# Side-chain swaps in a nanobody against a molybdopterin synthase sulfur carrier subunit

The surface covered by the nanobody combines a hydrophobic patch of strand residues, a rim bearing lysine and arginine, and a C-terminal tail containing two prolines and a phenylalanine. It belongs to the molybdopterin synthase sulfur carrier subunit from Actinomycetes. All structures and changes in binding described here are computed, and none has been measured in the laboratory.

Target sequence: MKTVQTTETAVVTLTVRYFAAAKAAAGTAEEQLEVPAGATIDEALAAARSRHDTEFARVLERCSFLLDEVAVRDKSQVVHEGATLDVLPPFAGG

Starting nanobody: QVQLQESGGGLVQAGGSLRLSCAASERLASLVGVGWFRQAPGREREFLAQINLISGSTYYAESVKDRTTISRDNAKNTVYLEMNNLNADDTGIYFCAAQRISPTLPNELEVYWGQGTQVTVSS

The predicted pose of the binder on its target:
Amino acid sequence: MKTVQTTETAVVTLTVRYFAAAKAAAGTAEEQLEVPAGATIDEALAAARSRHDTEFARVLERCSFLLDEVAVRDKSQVVHEGATLDVLPPFAGG
Amino acid sequence: QVQLQESGGGLVQAGGSLRLSCAASERLASLVGVGWFRQAPGREREFLAQINLISGSTYYAESVKDRTTISRDNAKNTVYLEMNNLNADDTGIYFCAAQRISPTLPNELEVYWGQGTQVTVSS
Repeated sequence: MKTVQTTETAVVTLTVRYFAAAKAAAGTAEEQLEVPAGATIDEALAAARSRHDTEFARVLERCSFLLDEVAVRDKSQVVHEGATLDVLPPFAGG
Repeated sequence: QVQLQESGGGLVQAGGSLRLSCAASERLASLVGVGWFRQAPGREREFLAQINLISGSTYYAESVKDRTTISRDNAKNTVYLEMNNLNADDTGIYFCAAQRISPTLPNELEVYWGQGTQVTVSS
């Protein structure tokens, strides 16, 4: 008789805050995301993209970010539980 | 409030280059980005280039990307625009603008404009 074991991946919750054109594209000033523990900023951004439309994806492509109010230079950085990610769009999309 | 002062404009020979400066009244580290724009006679203001002061990334309008460079000098609180191979269509008033996170309005960026500097390209 076999016992089936299910392994759950731990998740972390972050708050994403959208500024200016990113707020307009997201349709909200902020939202919470759940991502697997160990997820990077890039992976959190991918999760945000999957919740929104093509226009949001286009706007997000040119944004810069703060993680807990510290400039993000390397999007391979891991997000922690309760982090705040600020999404800051450029002047123009192009 | 952020004050911006452009300089380096004037008369430039066709085929020549320009190098404009945008001096900011506060540290560049306190800003989100700086962009350069221009307005030619009879035309709407057009975007040229921007530098993201958080990430360091640069972005250029397609029409000028092959001959334009935006850069910064944090020690001088100054952002530069360099453009080569100028022609008469480059004549206009060049403006810099800076973005800062609004200290009073949630989830907003404030934009501050310089007064502009005239560039005139002659043959």

Residues are numbered sequentially along each chain, without an antibody numbering scheme. In the starting model, the binder's CDR2 lies against target Ser64, Leu66 and Ala71, while CDR3 reaches target Phe19, Lys23 and the tail around Phe91. Each round swaps one or two binder residues in the reference, the best design so far.

## Round 1: Gly33 to Lys and Val111 to Met

The pair ranks far worse than the starting design. In the reference, Gly33 in CDR1 grazes target Phe91 and Val111 in CDR3 packs against it. The variant has no reliable pose. Two longer side chains may crowd the ring, but their effects cannot be separated.

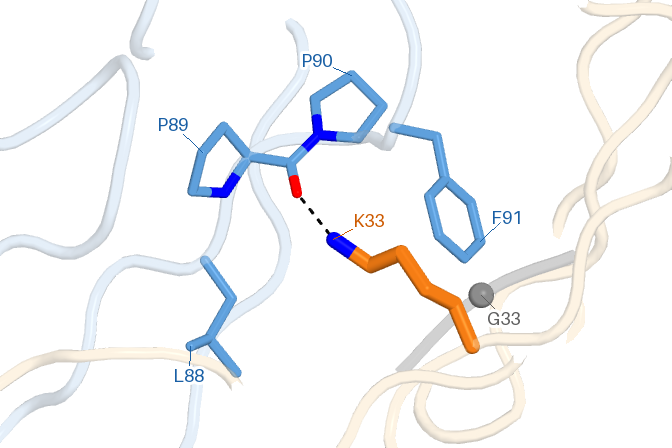
Gly33 to Lys beside target Leu88, Pro89, Pro90 and Phe91, with the old side chain gray, the new one orange and target residues blue. In every panel, a dashed line is a polar contact in that particular model; the description keeps to bonds found in a majority of the models.

## Round 2: Ala98 to Tyr

Predicted affinity is essentially unchanged, and the reference stays. This CDR3 position only brushes target Phe91 with either residue, which suggests that the added ring points away from the interface.

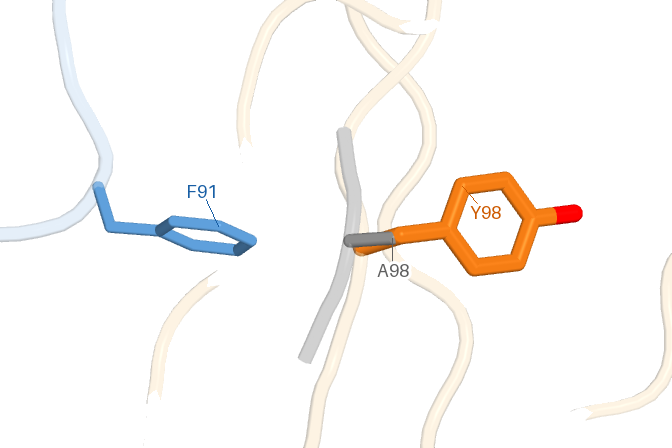
Ala98 to Tyr, shown with target Phe91.

## Round 3: Ala97 to Arg

This swap is expected to hurt badly. Ala97 in CDR3 packs against target Phe91, whereas arginine hydrogen-bonds to the backbone of target Ala92. Binder Ile54 gains contact with target Leu88, but binder Val32, Phe37 and Tyr59 lose their packing on target Leu88, Phe91 and Arg62, respectively. A long, charged side chain seems to fit here only by shifting the interface.

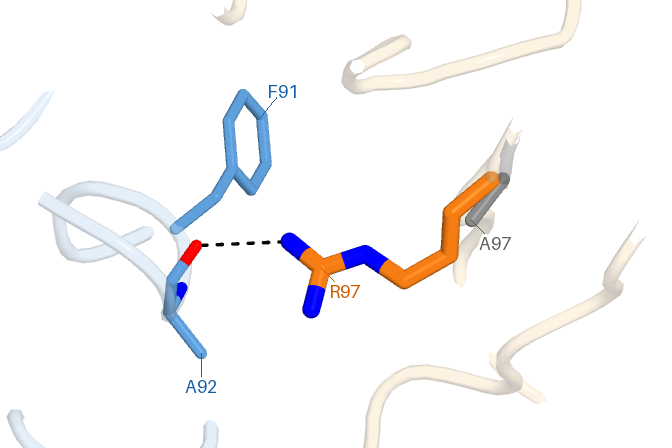
Ala97 to Arg near target Phe91 and Ala92, with the old binder laid onto the new pose.

## Round 4: Ser55 to Gln and Gln99 to Phe

The variant scores far below the reference. Ser55 in CDR2 lightly touches target Ser64 and Arg73. Gln99 in CDR3 packs against target Phe91 and hydrogen-bonds to the backbone of target Pro89. Both replacements add bulk, and phenylalanine has no polar side-chain group, but without a dependable pose the cause remains open.

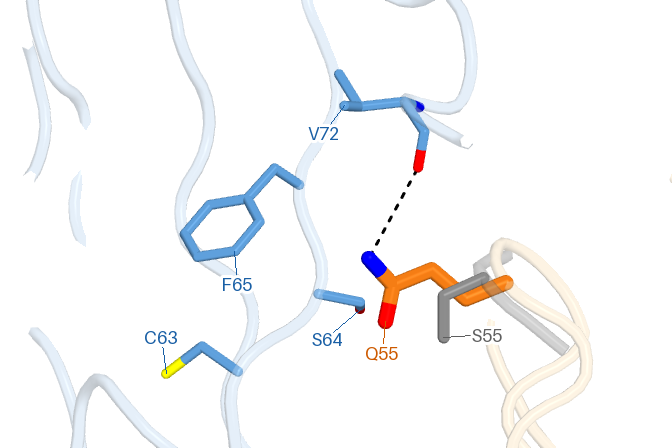
Ser55 to Gln beside target Cys63, Ser64, Phe65 and Val72.

## Round 5: Tyr59 to Phe and Glu108 to Val

Predicted affinity falls. Without its hydroxyl, CDR2 position 59 goes from packing on target Arg62 to skimming it. In CDR3, valine gives up the salt bridge between Glu108 and target Lys23. Neighboring binder Asn107 trades its backbone bonds with target Tyr18 and Ala20 for a hydrogen bond to target Glu30. Either swap could contribute.

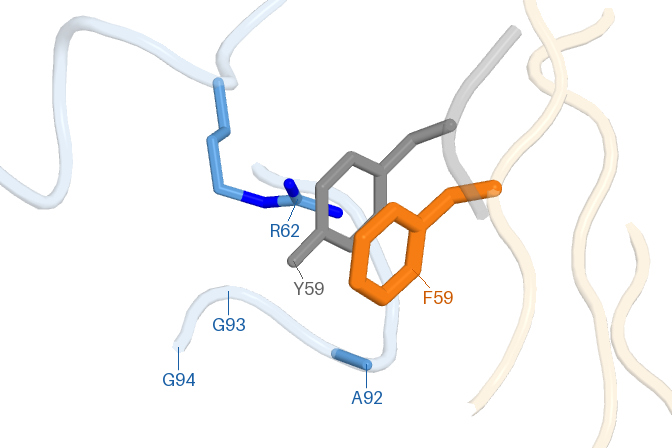
Tyr59 to Phe with target Arg62, Ala92, Gly93 and Gly94.

## Round 6: Val34 to Ala

The smaller side chain ranks worse. Both residues make only marginal contact with target Phe91, so the contacts do not explain the result. Valine may support CDR1 from within the nanobody.

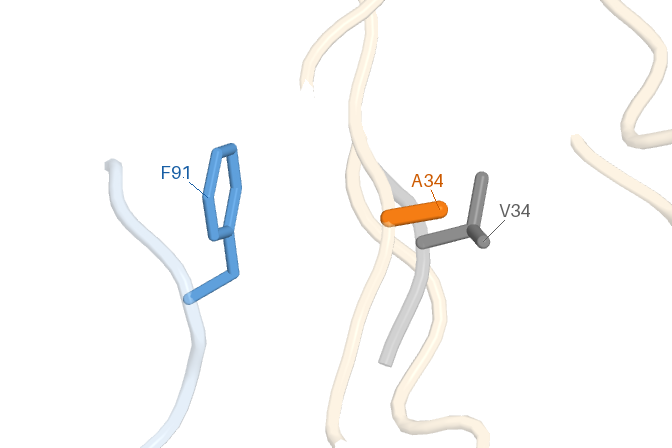
Val34 to Ala, shown with target Phe91.

## Round 7: Ile54 to Asp

Predicted affinity falls sharply. Ile54 in CDR2 packs against target Ser64, Leu66 and Ala71, and its backbone hydrogen-bonds to target Arg73. No convincing pose emerges with aspartate. A carboxylate on this largely nonpolar patch would probably shed water without gaining enough in return, even with arginine nearby.

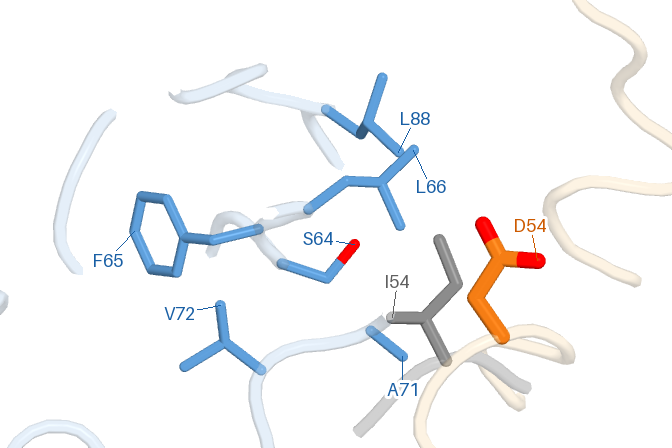
Ile54 to Asp among target Ser64, Phe65, Leu66, Ala71, Val72 and Leu88.

## Round 8: Ile101 to Arg

Arginine scores far below isoleucine. Ile101 in CDR3 rests on target Phe19 and Leu88, and the variant cannot be placed with confidence. These hydrophobic partners likely suit a compact aliphatic side chain better than a long, charged one.

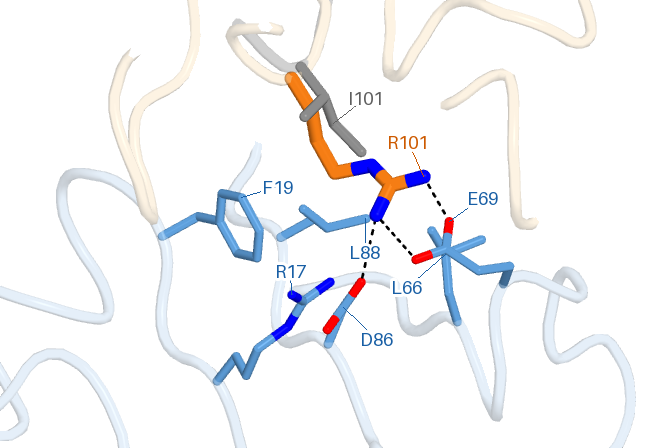
Ile101 to Arg near target Arg17, Phe19, Leu66, Glu69, Asp86 and Leu88.

## Round 9: Ser55 to Gly and Gln99 to Arg

Together these swaps are expected to hurt. Arg99 keeps the contacts of glutamine and adds a hydrogen bond to the backbone of target Pro90, while Gly55 only grazes target Arg73. However, binder Ile54 leaves target Ser64, and binder Asn107 again exchanges its bonds with target Tyr18 and Ala20 for one with target Glu30. The extra bond at the tail apparently does not offset these shifts.

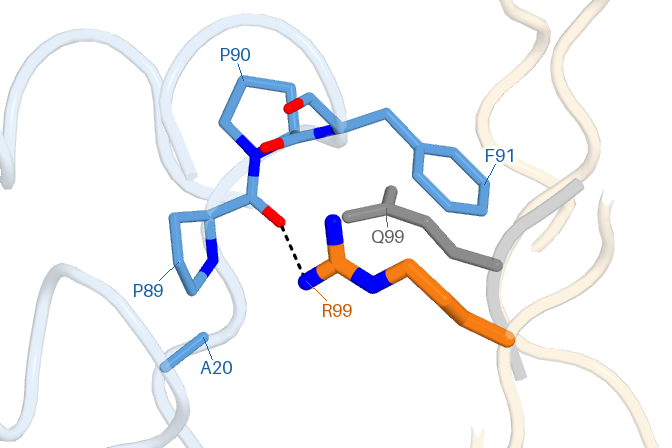
Gln99 to Arg beside target Ala20, Pro89, Pro90 and Phe91.

## Round 10: Gly35 to Pro and Tyr59 to Phe

This combination ranks worse. Proline in CDR1 packs against target Phe91, which glycine only brushes, but binder Ala97 loses its hold on that ring. Phe59 moves from target Arg62 to target Gly94. Binder Asn107 slides toward target Arg17 and Glu30, losing its bonds with target Tyr18 and Ala20. Tyr59 to Phe also appears in round 5, but neither round isolates it.

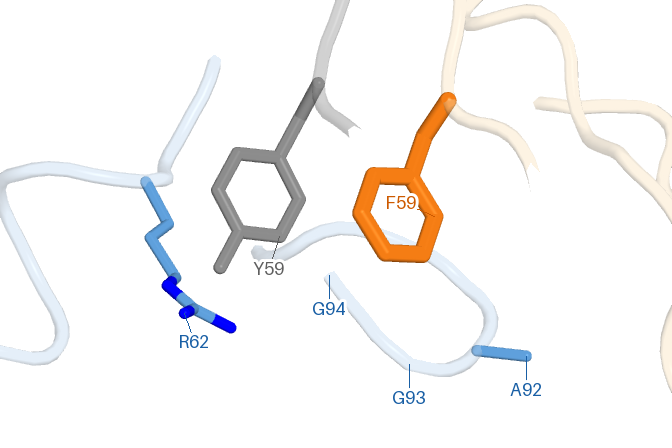
Tyr59 to Phe near target Arg62 and tail residues Ala92, Gly93 and Gly94.

## Round 11: Glu108 to Leu

Predicted affinity falls steeply. Leucine cannot form the salt bridge that Glu108 makes with target Lys23, and no trustworthy pose results. Loss of the charge pair is a plausible cause. The valine variant in round 5 also lacks it and suffers less, so side-chain shape or the accompanying swap may matter too.

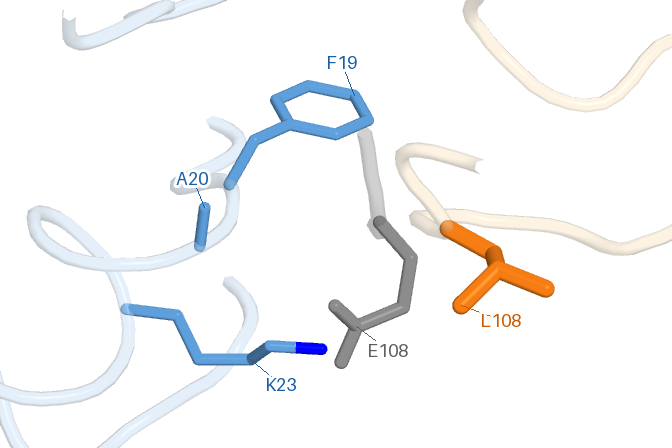
Glu108 to Leu with target Phe19, Ala20 and Lys23.

## Round 12: Gly33 to Asn

The swap ranks better, and this design becomes the reference. Where glycine only grazes target Phe91, asparagine packs against it and hydrogen-bonds to the backbone of target Pro89. Framework residue Phe47 of the binder loses contact with target Ala92. A short, neutral amide seems well matched to the exposed backbone of the tail, whereas the longer lysine in round 1 may overreach.

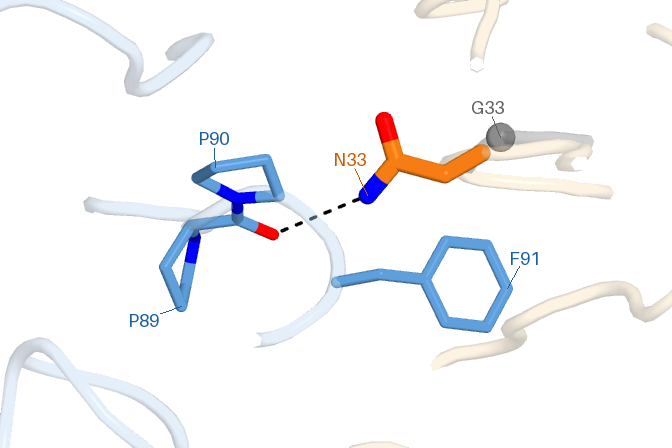
Gly33 to Asn beside target Pro89, Pro90 and Phe91.

## Round 13: Asn107 to Lys and Glu108 to Asp

The pair scores far below the new reference. Asn107 in CDR3 hydrogen-bonds to the backbone of target Tyr18 and Ala29, while its own backbone bonds to target Ala20 and Lys23. Lysine replaces this network with packing on target Phe19, and binder Leu109 loses target Pro89. Asp108 preserves the salt bridge, which points toward position 107, although the shorter acid may also contribute.

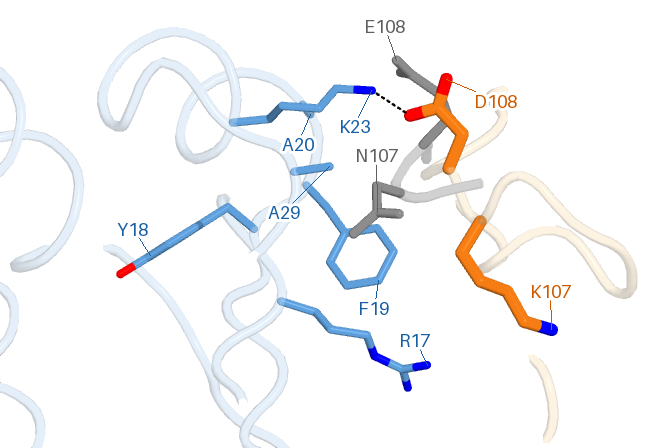
Asn107 to Lys and Glu108 to Asp with target Arg17, Tyr18, Phe19, Ala20, Lys23 and Ala29.

## Round 14: Val32 to Pro

Proline is expected to hurt considerably. It packs against target Leu88 just as valine does. Elsewhere, binder Val111 gains packing on target Phe91 and binder Ile54 loses target Ser64. These modest changes do not explain so large a drop, and proline may instead strain the CDR1 backbone.

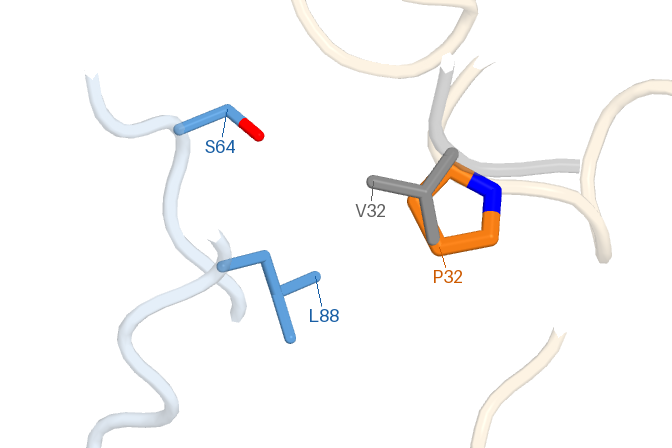
Val32 to Pro near target Ser64 and Leu88.

## Round 15: Asn107 to Tyr and Glu108 to Leu

This variant ranks far worse. Tyrosine lies against target Arg17, Ala29 and Glu30 and hydrogen-bonds to the last, but the backbone bonds of Asn107 disappear. Leu108 only skims target Phe19, and binder Leu109 loses target Ala20 and Pro89. The added aromatic surface seems a poor substitute for the lost polar contacts.

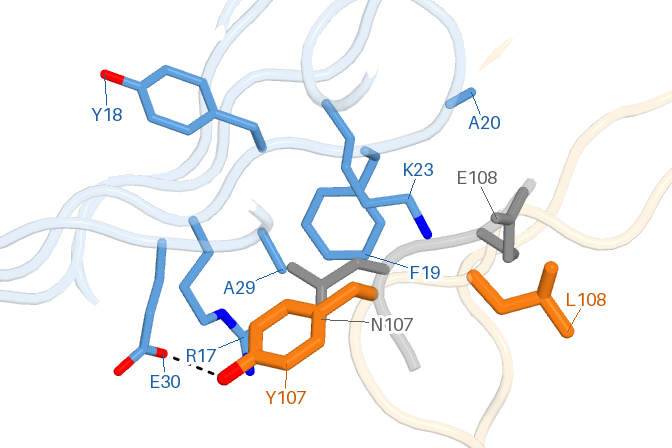
Asn107 to Tyr and Glu108 to Leu with target Arg17, Tyr18, Phe19, Ala20, Lys23, Ala29 and Glu30.

## Round 16: Val32 to Thr

Predicted affinity falls. Threonine resembles valine in shape but makes only slight contact with target Leu88, while binder Phe47 picks up target Gly93. A hydroxyl probably suits this nonpolar spot less well than a methyl group. Together with round 14, this suggests that both polarity and backbone geometry matter here.

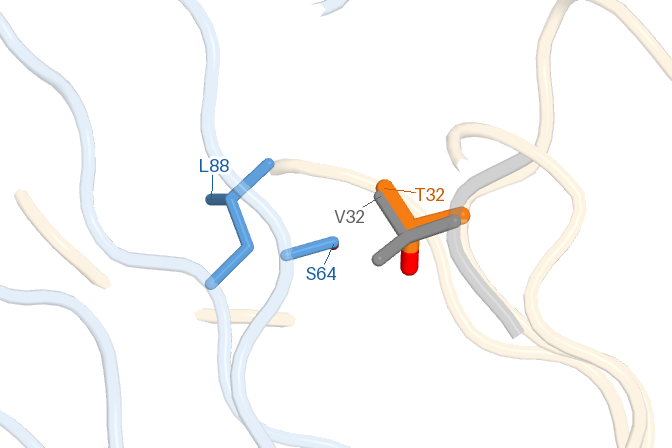
Val32 to Thr near target Ser64 and Leu88.

## Round 17: Asn107 to Gln and Glu108 to Tyr

The design scores well below the reference, by a large margin. Glutamine keeps the bond to the backbone of target Ala29 and packs on target Arg17, Phe19 and Ala29, but loses the bonds to target Tyr18, Ala20 and Lys23. Tyr108 brushes target Phe19 and forms no salt bridge. One extra methylene may misplace the amide, though the lost charge confounds that reading.

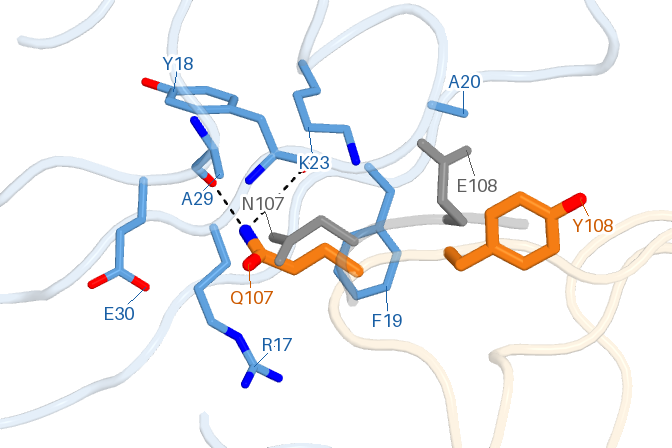
Asn107 to Gln and Glu108 to Tyr with target Arg17, Tyr18, Phe19, Ala20, Lys23, Ala29 and Glu30.

## Round 18: Asn33 to Gly and Ala97 to Val

These swaps are expected to hurt severely. Restoring glycine removes the bond to target Pro89 and the close packing on target Phe91, while binder Phe47 regains target Ala92. Val97 still packs against the ring. Undoing round 12 likely explains part of the loss, and the extra bulk of valine may add to it.

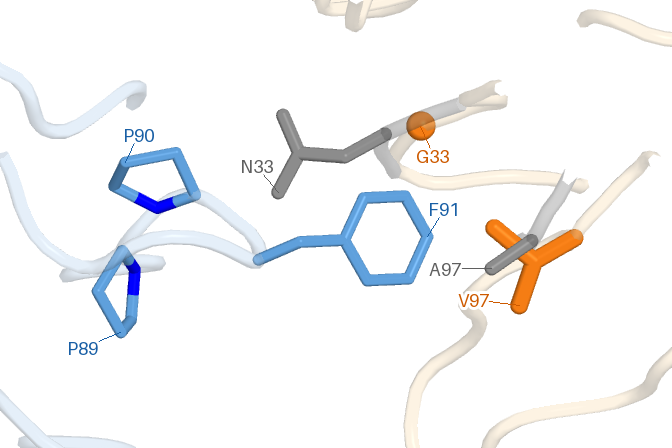
Asn33 to Gly beside target Pro89, Pro90 and Phe91.

## Round 19: Gly35 to Asp and Gln99 to Gly

Predicted affinity rises, and both swaps are carried forward. Asp35 lightly touches target Phe91, Gly93 and Gly94, while Gly99 gives up the packing of glutamine on that ring. Binder Asn33 now packs on target Pro90 and shifts its backbone partner from target Pro89 to Phe91. Binder Gln50 redirects its hydrogen bond from target Phe91 to Arg62, and binder Val32 leaves target Leu88. The gain may come from the tail settling differently, but neither swap can be credited alone.

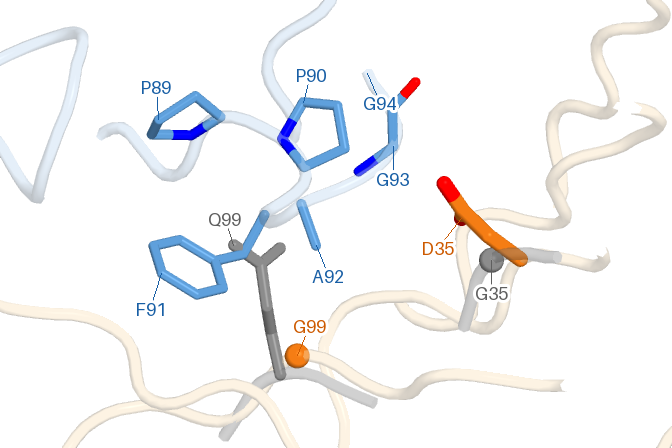
Gly35 to Asp and Gln99 to Gly along the target tail from Pro89 to Gly94.

## The final design

The best design carries Gly33 to Asn, Gly35 to Asp and Gln99 to Gly. It ranks better than the start, and its predicted interface is moderately confident.

Final nanobody: QVQLQESGGGLVQAGGSLRLSCAASERLASLVNVDWFRQAPGREREFLAQINLISGSTYYAESVKDRTTISRDNAKNTVYLEMNNLNADDTGIYFCAAGRISPTLPNELEVYWGQGTQVTVSS

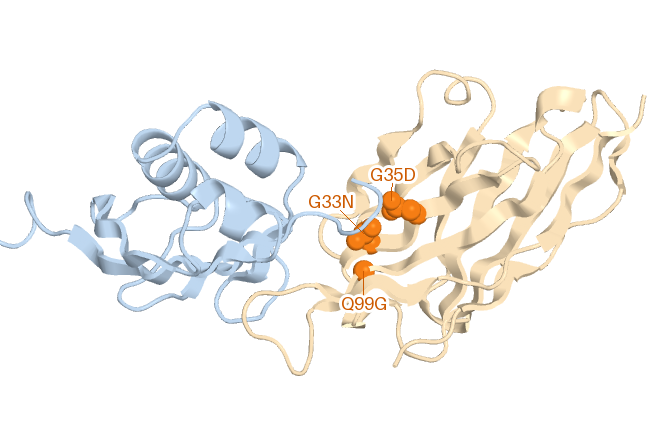
The final complex, with the target pale blue, the binder pale orange and side chains that differ from the start as orange spheres.

## What the predictions favor

On the hydrophobic patch, the predictions favor aliphatic side chains: binder Ile54 against target Leu66 and Ala71, and binder Ile101 against target Phe19 and Leu88. The charged replacement tried at each position is heavily penalized.

At the rim, they favor binder Asn107 bonding to the target backbone and binder Glu108 pairing with target Lys23, although position 107 is never varied alone. The final model also places binder Gln50 and Tyr59 against target Arg62, and binder Asn52 against target Ser64.

Along the tail, they favor a short amide at binder position 33 that reaches the target backbone, with Asp35 and Gly99 supported only as a pair. Binder Ala97 is best left small, and valine is preferred at binder positions 32 and 34. Long or bulky additions facing target Phe91 are best avoided, as is proline at binder position 32. New contacts tend to be a poor trade when they displace CDR3 from the target backbone at Tyr18 and Ala20.